The target was an MmcQ/YjbR family DNA-binding protein.

Target sequence: MATMTDLDELALALPHATKERDGEGRPAYKVHGKLFCLHRSRRPDAVDPATGERLDDVLMFRVADLDVKELLLSDDRGIYFTTPHFNGYPAVLVRIPELAHLDRGELHDLVAEAWLTRAQKRVAKAWLAENAEG

Starting nanobody binder, numbered sequentially along the chain: EVQLVESGGGLVQPGGSLTLSCAASGFISDDVQDAWYRQAPGKKRELVAAIFSSGSTYYMDSVKGRFTISRDNAKNSVYLQMNSLRAEDTAVYYCAREDFDNLGRISWGQGTLVTVSS

Structure prediction before any mutation:
């Protein structure tokens, strides 16, 4: 259903959103120089339990607060996860193949909410006024 | 770039206490995780404790209740209070900062040795 192409399009449609790439080509999405979504490099806290190898397909999305984080983590589809490294940090992790379990509208909401955590209040308010239903 | 300098290591008896300090200088980011790692001879480096810019903390199980990580934003410094030290806590301790706004890059200090021995 949703793909990395969908993520890229949805993220870059947001006001002042920019994309950077690391030395391995992994995208990072920022607003006003502040990160809201990252294709995370290989890290020791995120490993494949079957092989022990560090994962290279992990996306990080900022979330509004730890309550939203807990809500997403409670989703019984198992799409959202975290590691001890992120305890107390308002972000959730998604493996790239799991994007297929989101429709584009769900992915849009995830990306837009991440952007809202970092966007300047004036910019966020203007965007919400045009895109909120109520 | 950020530069990290650790201090406060030394020789201490089992059951004793030490406070490690990590002073950060240079380019400072608002969205970071500061952490203490340790590495004993012949072992892999392991995460001991972490503190985010929000103030939220993490501790490895074996140090929970004995170690406390804290940050002083005015001094741009991170501390690790180590109490009830055990021989297995002997290691070189490293301060690290992950900068989420800089693609999650990690900067490392040079390390400070803690030896717990009678």

All structures and effects on binding described here were predicted by computation, and none was measured experimentally.

## Step 1: position 31

Mutation of D to V at position 31, in the binder's CDR1, was expected to reduce affinity relative to the starting design, which remained the reference. D31 had formed salt bridges with target R62 and R118 and a hydrogen bond with target Y89. Valine can supply neither kind of interaction, and the variant could not be placed reliably on the target.

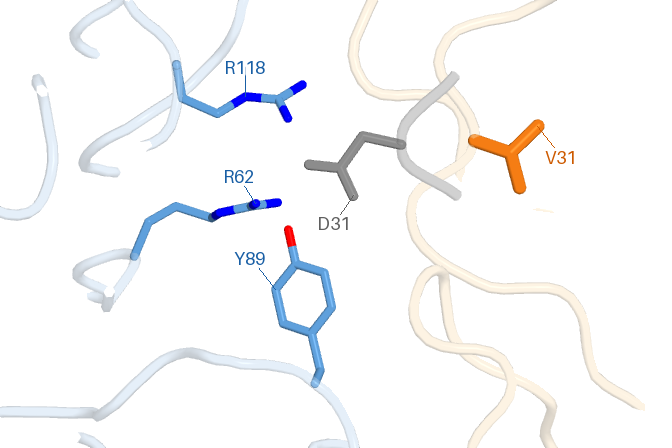
D to V at binder position 31, overlaid on the reference pose, with the old side chain in gray, the new one in orange and target R62, Y89 and R118 in blue. In every panel, a dashed line is a polar contact in that particular model; only those that persist from model to model count as bonds in the text.

## Step 2: position 31

A change from D to I at position 31 was also expected to reduce affinity. Isoleucine still lay against target Y89 and R118, but the salt bridges and hydrogen bond were gone. Nonpolar contact apparently could not replace a carboxylate beside these arginines.

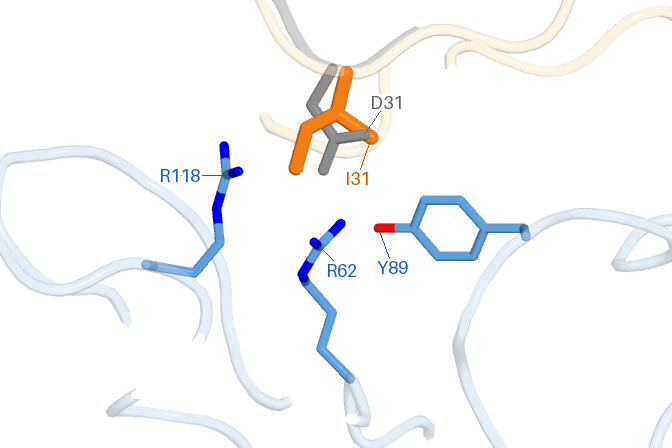
D to I at binder position 31, with target R62, Y89 and R118.

## Step 3: position 101

In CDR3, D to L at position 101 was expected to reduce affinity. D101 had hydrogen bonded to the backbone of target L35, rested against K34 and paired with R118, while its own backbone bonded to target K30. The leucine variant gave no dependable binding geometry, so loss of the polar side chain was only a plausible cause.

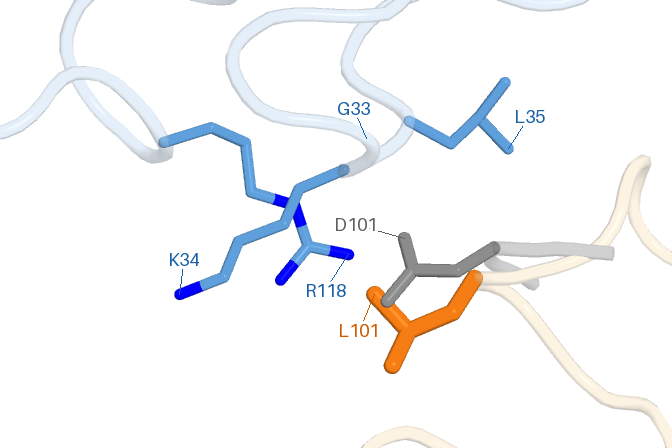
D to L at binder position 101, with target G33, K34, L35 and R118.

## Step 4: position 58

The CDR2 mutation Y to D at position 58 was expected to enhance affinity, and this variant became the reference. Tyrosine had leaned on target P84, whereas aspartate contacted N87 in the same target loop and hydrogen bonded to it. A short polar group seemed to suit this loop better than an aromatic ring.

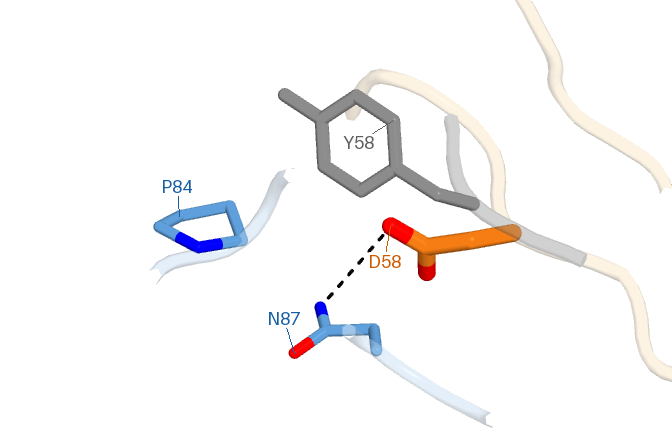
Y to D at binder position 58, beside target P84 and N87.

## Step 5: position 100

Changing F to W at position 100, in CDR3, was expected to reduce affinity greatly. Tryptophan kept the contacts with target M60, F86 and Y89, and both it and binder E98 gained packing against target H85. However, binder F52 lost contact with target F86, and binder S56 lost a hydrogen bond to the target G88 backbone. The larger ring may have disturbed the fit of CDR2.

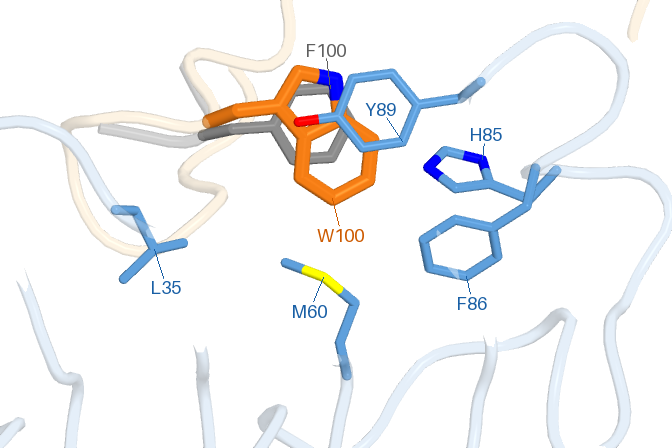
F to W at binder position 100, among target L35, M60, H85, F86 and Y89.

## Step 6: position 31

Mutation of D to N at position 31 was expected to reduce affinity sharply, and the resulting complex was too uncertain to interpret. Asparagine retains the approximate shape of aspartate but lacks its charge. Together with the valine and isoleucine results, this suggested a need for negative charge opposite target R62 and R118.

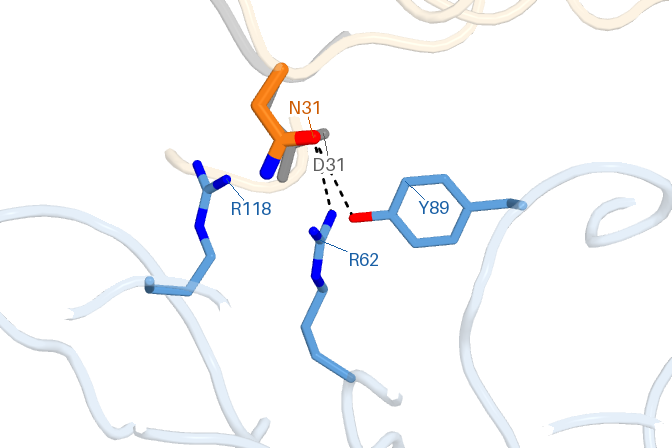
D to N at binder position 31, with target R62, Y89 and R118.

## Step 7: position 101

A large reduction in affinity was expected from D to S at position 101. No reliable arrangement of the complex emerged. Although polar, serine may have been too short to reproduce the hydrogen bond from aspartate to the target L35 backbone.

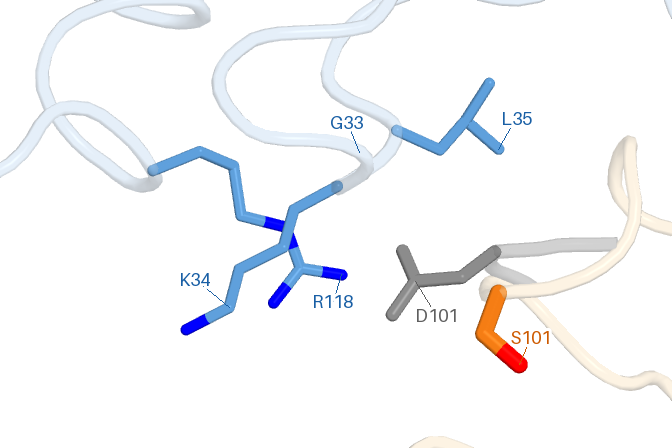
D to S at binder position 101, with target G33, K34, L35 and R118.

## Step 8: position 100

The mutation F to N at position 100 was expected to reduce affinity substantially, and it left the binding mode uncertain. A small amide would probably cover the hydrophobic surface of target M60, F86 and Y89 poorly. Taken with the tryptophan result, this implied that both size and nonpolar character mattered.

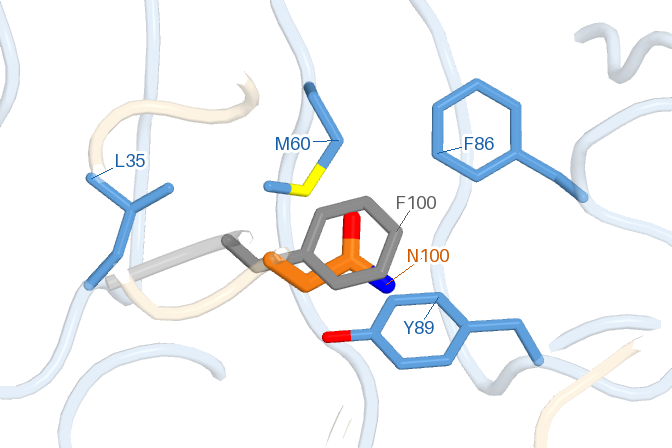
F to N at binder position 100, among target L35, M60, F86 and Y89.

## Step 9: position 52

In CDR2, F to I at position 52 was expected to reduce affinity greatly. The phenyl ring had rested against target F86, G88 and Y89, whereas the contacts of isoleucine could not be assigned with confidence. Hydrophobicity alone appeared insufficient, perhaps because a branched chain lacks the broad, flat face that suits aromatic neighbors.

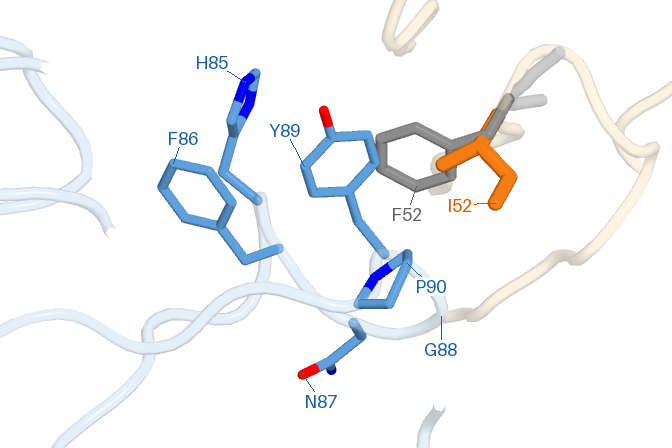
F to I at binder position 52, with target residues H85 through P90.

## Step 10: position 56

Mutating S to G at position 56, also in CDR2, was expected to reduce affinity. Serine had sat against target G88 and hydrogen bonded to its backbone, while glycine only grazed that residue. The hydroxyl probably helped fasten CDR2 to the target loop.

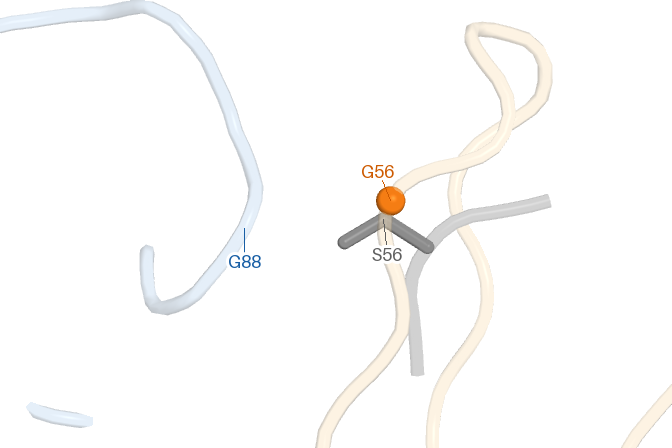
S to G at binder position 56, beside target G88.

## Step 11: position 101

The change from D to N at position 101 was expected to enhance affinity and was carried forward alongside D58. The hydrogen bonds to target K30 and the L35 backbone persisted, but the R118 salt bridge and K34 contact disappeared, as did packing of binder D31 against target R118. These losses did not explain the gain. Comparison with leucine and serine suggested that a polar group able to reach L35 mattered more than charge.

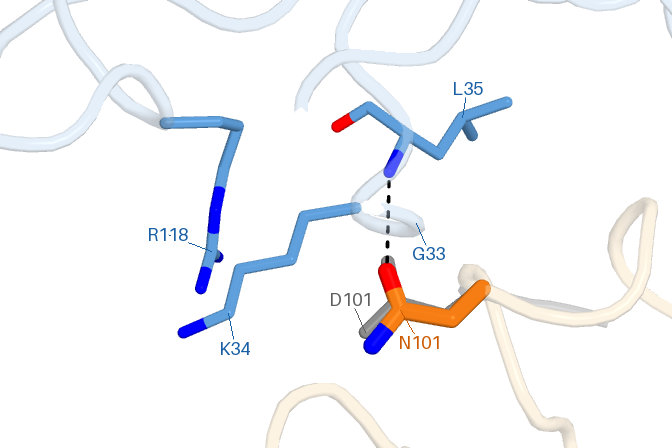
D to N at binder position 101, with target G33, K34, L35 and R118.

## Step 12: position 30

Against the new reference, D to M at position 30 was expected to reduce affinity severely. This CDR1 aspartate had formed salt bridges with target K34 and R118. The methionine variant yielded no trustworthy placement, but a neutral side chain would presumably complement that basic patch less well.

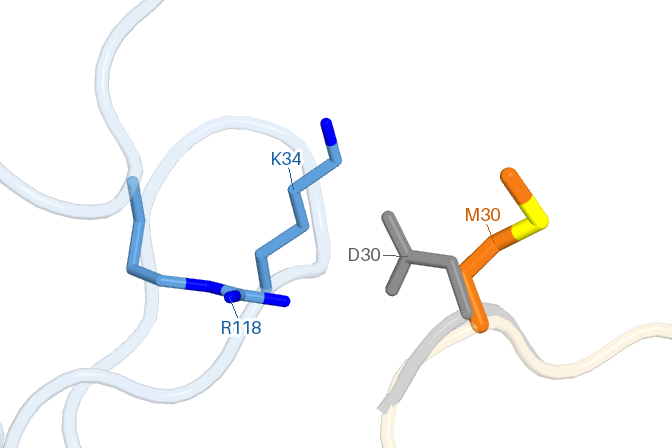
D to M at binder position 30, with target K34 and R118.

## Step 13: position 58

Mutation of D to F at position 58 was expected to reduce affinity greatly. Phenylalanine touched target P84 and N87 but could not keep the hydrogen bond to N87. The added nonpolar contact seemed a poor exchange for that bond.

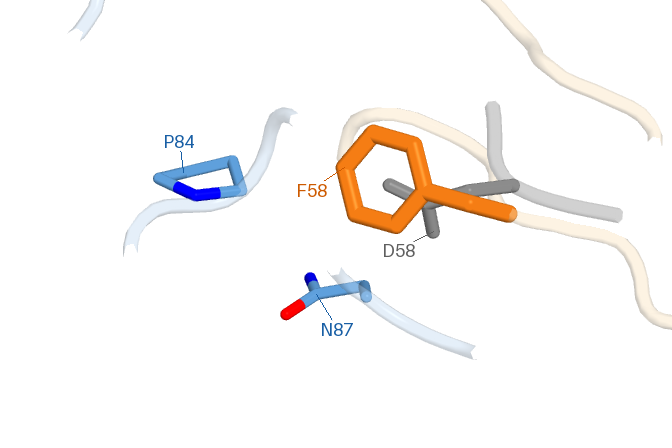
D to F at binder position 58, beside target P84 and N87.

## Step 14: position 33

In CDR1, Q to R at position 33 was expected to enhance affinity, and it joined D58 and N101 in the reference. In the preceding reference, glutamine had bonded only to the backbone of target H85. Arginine preserved that bond, hydrogen bonded to the histidine side chain and lay against the residue. Its length and multiple donor groups probably allowed this fuller engagement.

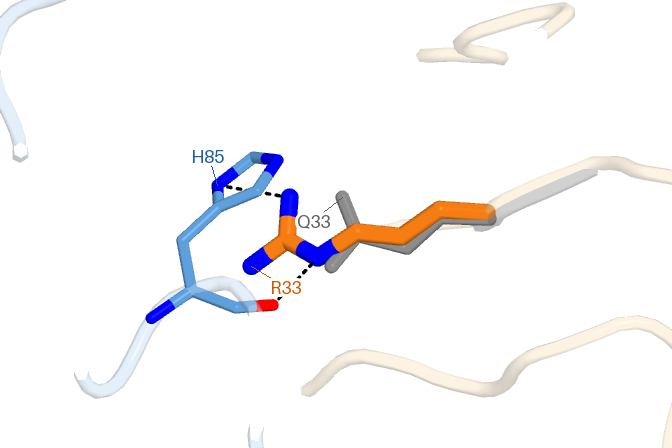
Q to R at binder position 33, beside target H85.

## Step 15: position 33

Changing R to I at position 33 was expected to reduce affinity. Isoleucine contacted target H85, F86 and Y89 without hydrogen bonding, and the binder shifted. Its framework residue Y37 gained contacts with target P44 and H85, and its L47 met target P84. Meanwhile, binder D30 lost its salt bridges to target K34 and R118, and binder S56 its bond to target G88. The polar losses apparently outweighed the new contacts.

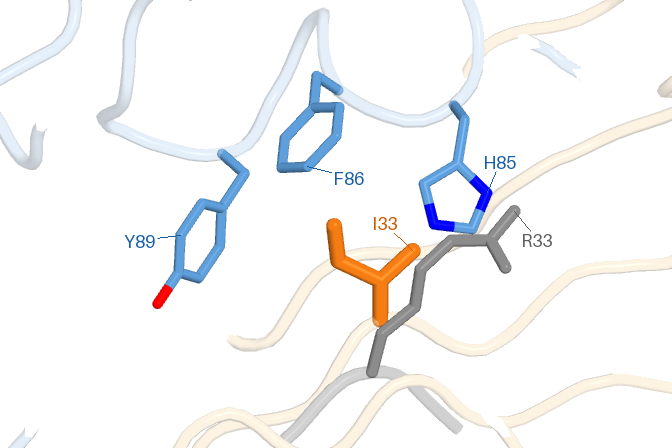
R to I at binder position 33, with target H85, F86 and Y89.

## Step 16: position 33

The mutation R to Y at position 33 was expected to reduce affinity sharply. Tyrosine stayed in contact with target H85 but made none of arginine's hydrogen bonds. Its rigid ring may have held the hydroxyl away from a suitable partner.

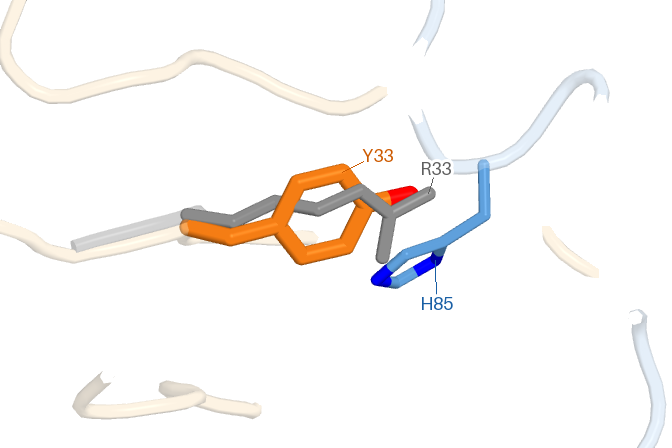
R to Y at binder position 33, beside target H85.

## Step 17: position 103

In CDR3, L to I at position 103 was expected to reduce affinity. The side chain's contact moved from target D22 to A28, and binder F100 no longer reached target M60. Branching closer to the backbone may have altered how CDR3 sat on the target strands.

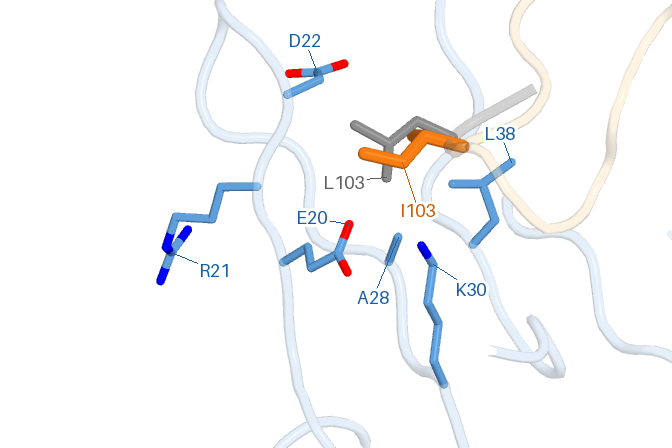
L to I at binder position 103, with target E20, R21, D22, A28, K30 and L38.

## Step 18: position 58

Reverting D to Y at position 58 was expected to reduce affinity, so aspartate was retained. Tyrosine gave up the bond to target N87 and found no persistent partner, while binder R33 lost its bond to the target H85 backbone. This agreed with the earlier predicted preference for aspartate over an aromatic ring.

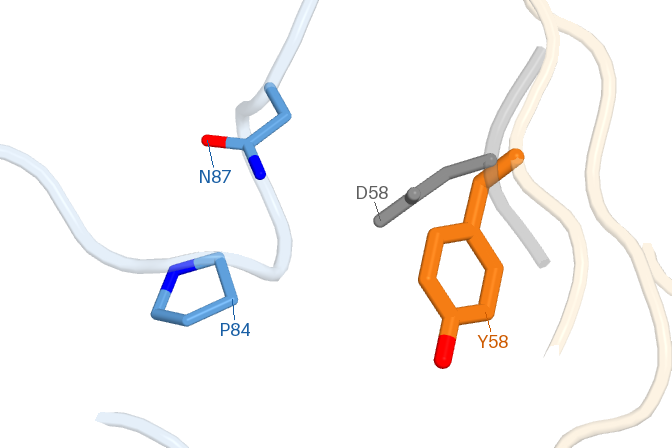
D to Y at binder position 58, beside target P84 and N87.

## Final design and target preferences

The best design combined Q to R at position 33, Y to D at position 58 and D to N at position 101. Together these mutations were expected to enhance affinity greatly over the starting nanobody, and the interface was predicted with confidence.

Final sequence: EVQLVESGGGLVQPGGSLTLSCAASGFISDDVRDAWYRQAPGKKRELVAAIFSSGSTDYMDSVKGRFTISRDNAKNSVYLQMNSLRAEDTAVYYCAREDFNNLGRISWGQGTLVTVSS

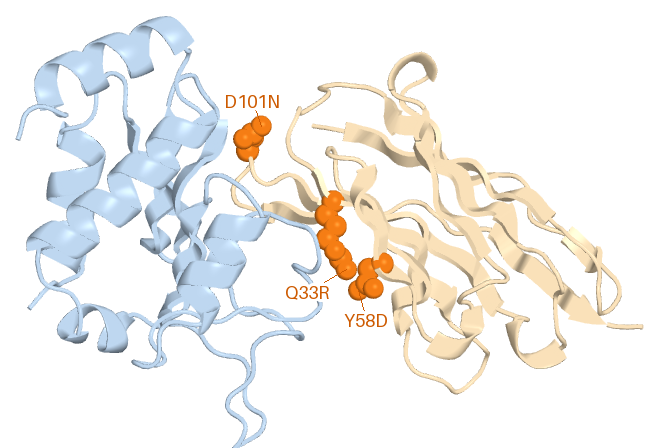
The final complex, with the target in pale blue, the binder in pale orange and the mutated side chains R33, D58 and N101 as orange spheres.

The predictions favored a binder with aspartates at positions 30 and 31, facing target K34, R62 and R118, and phenylalanines at positions 52 and 100, covering target F86 and Y89. Along the target loop from H85 to G88, they favored hydrogen bonding from a long arginine at binder position 33, serine at 56 and aspartate at 58. In CDR3, neutral asparagine was preferred at 101, beside the target L35 backbone, and leucine at 103. Binder E98, G104 and I106 contacted target R43, but their importance was not tested.

The predictions disfavored neutralizing binder position 30 or 31, replacing the ring at 52 with a branched chain, and making 100 bulkier or small and polar. They also weighed against aromatic rings at 58, glycine at 56, leucine or serine at 101, isoleucine at 103, and any exchange of the hydrogen bonds at 33 for packing alone.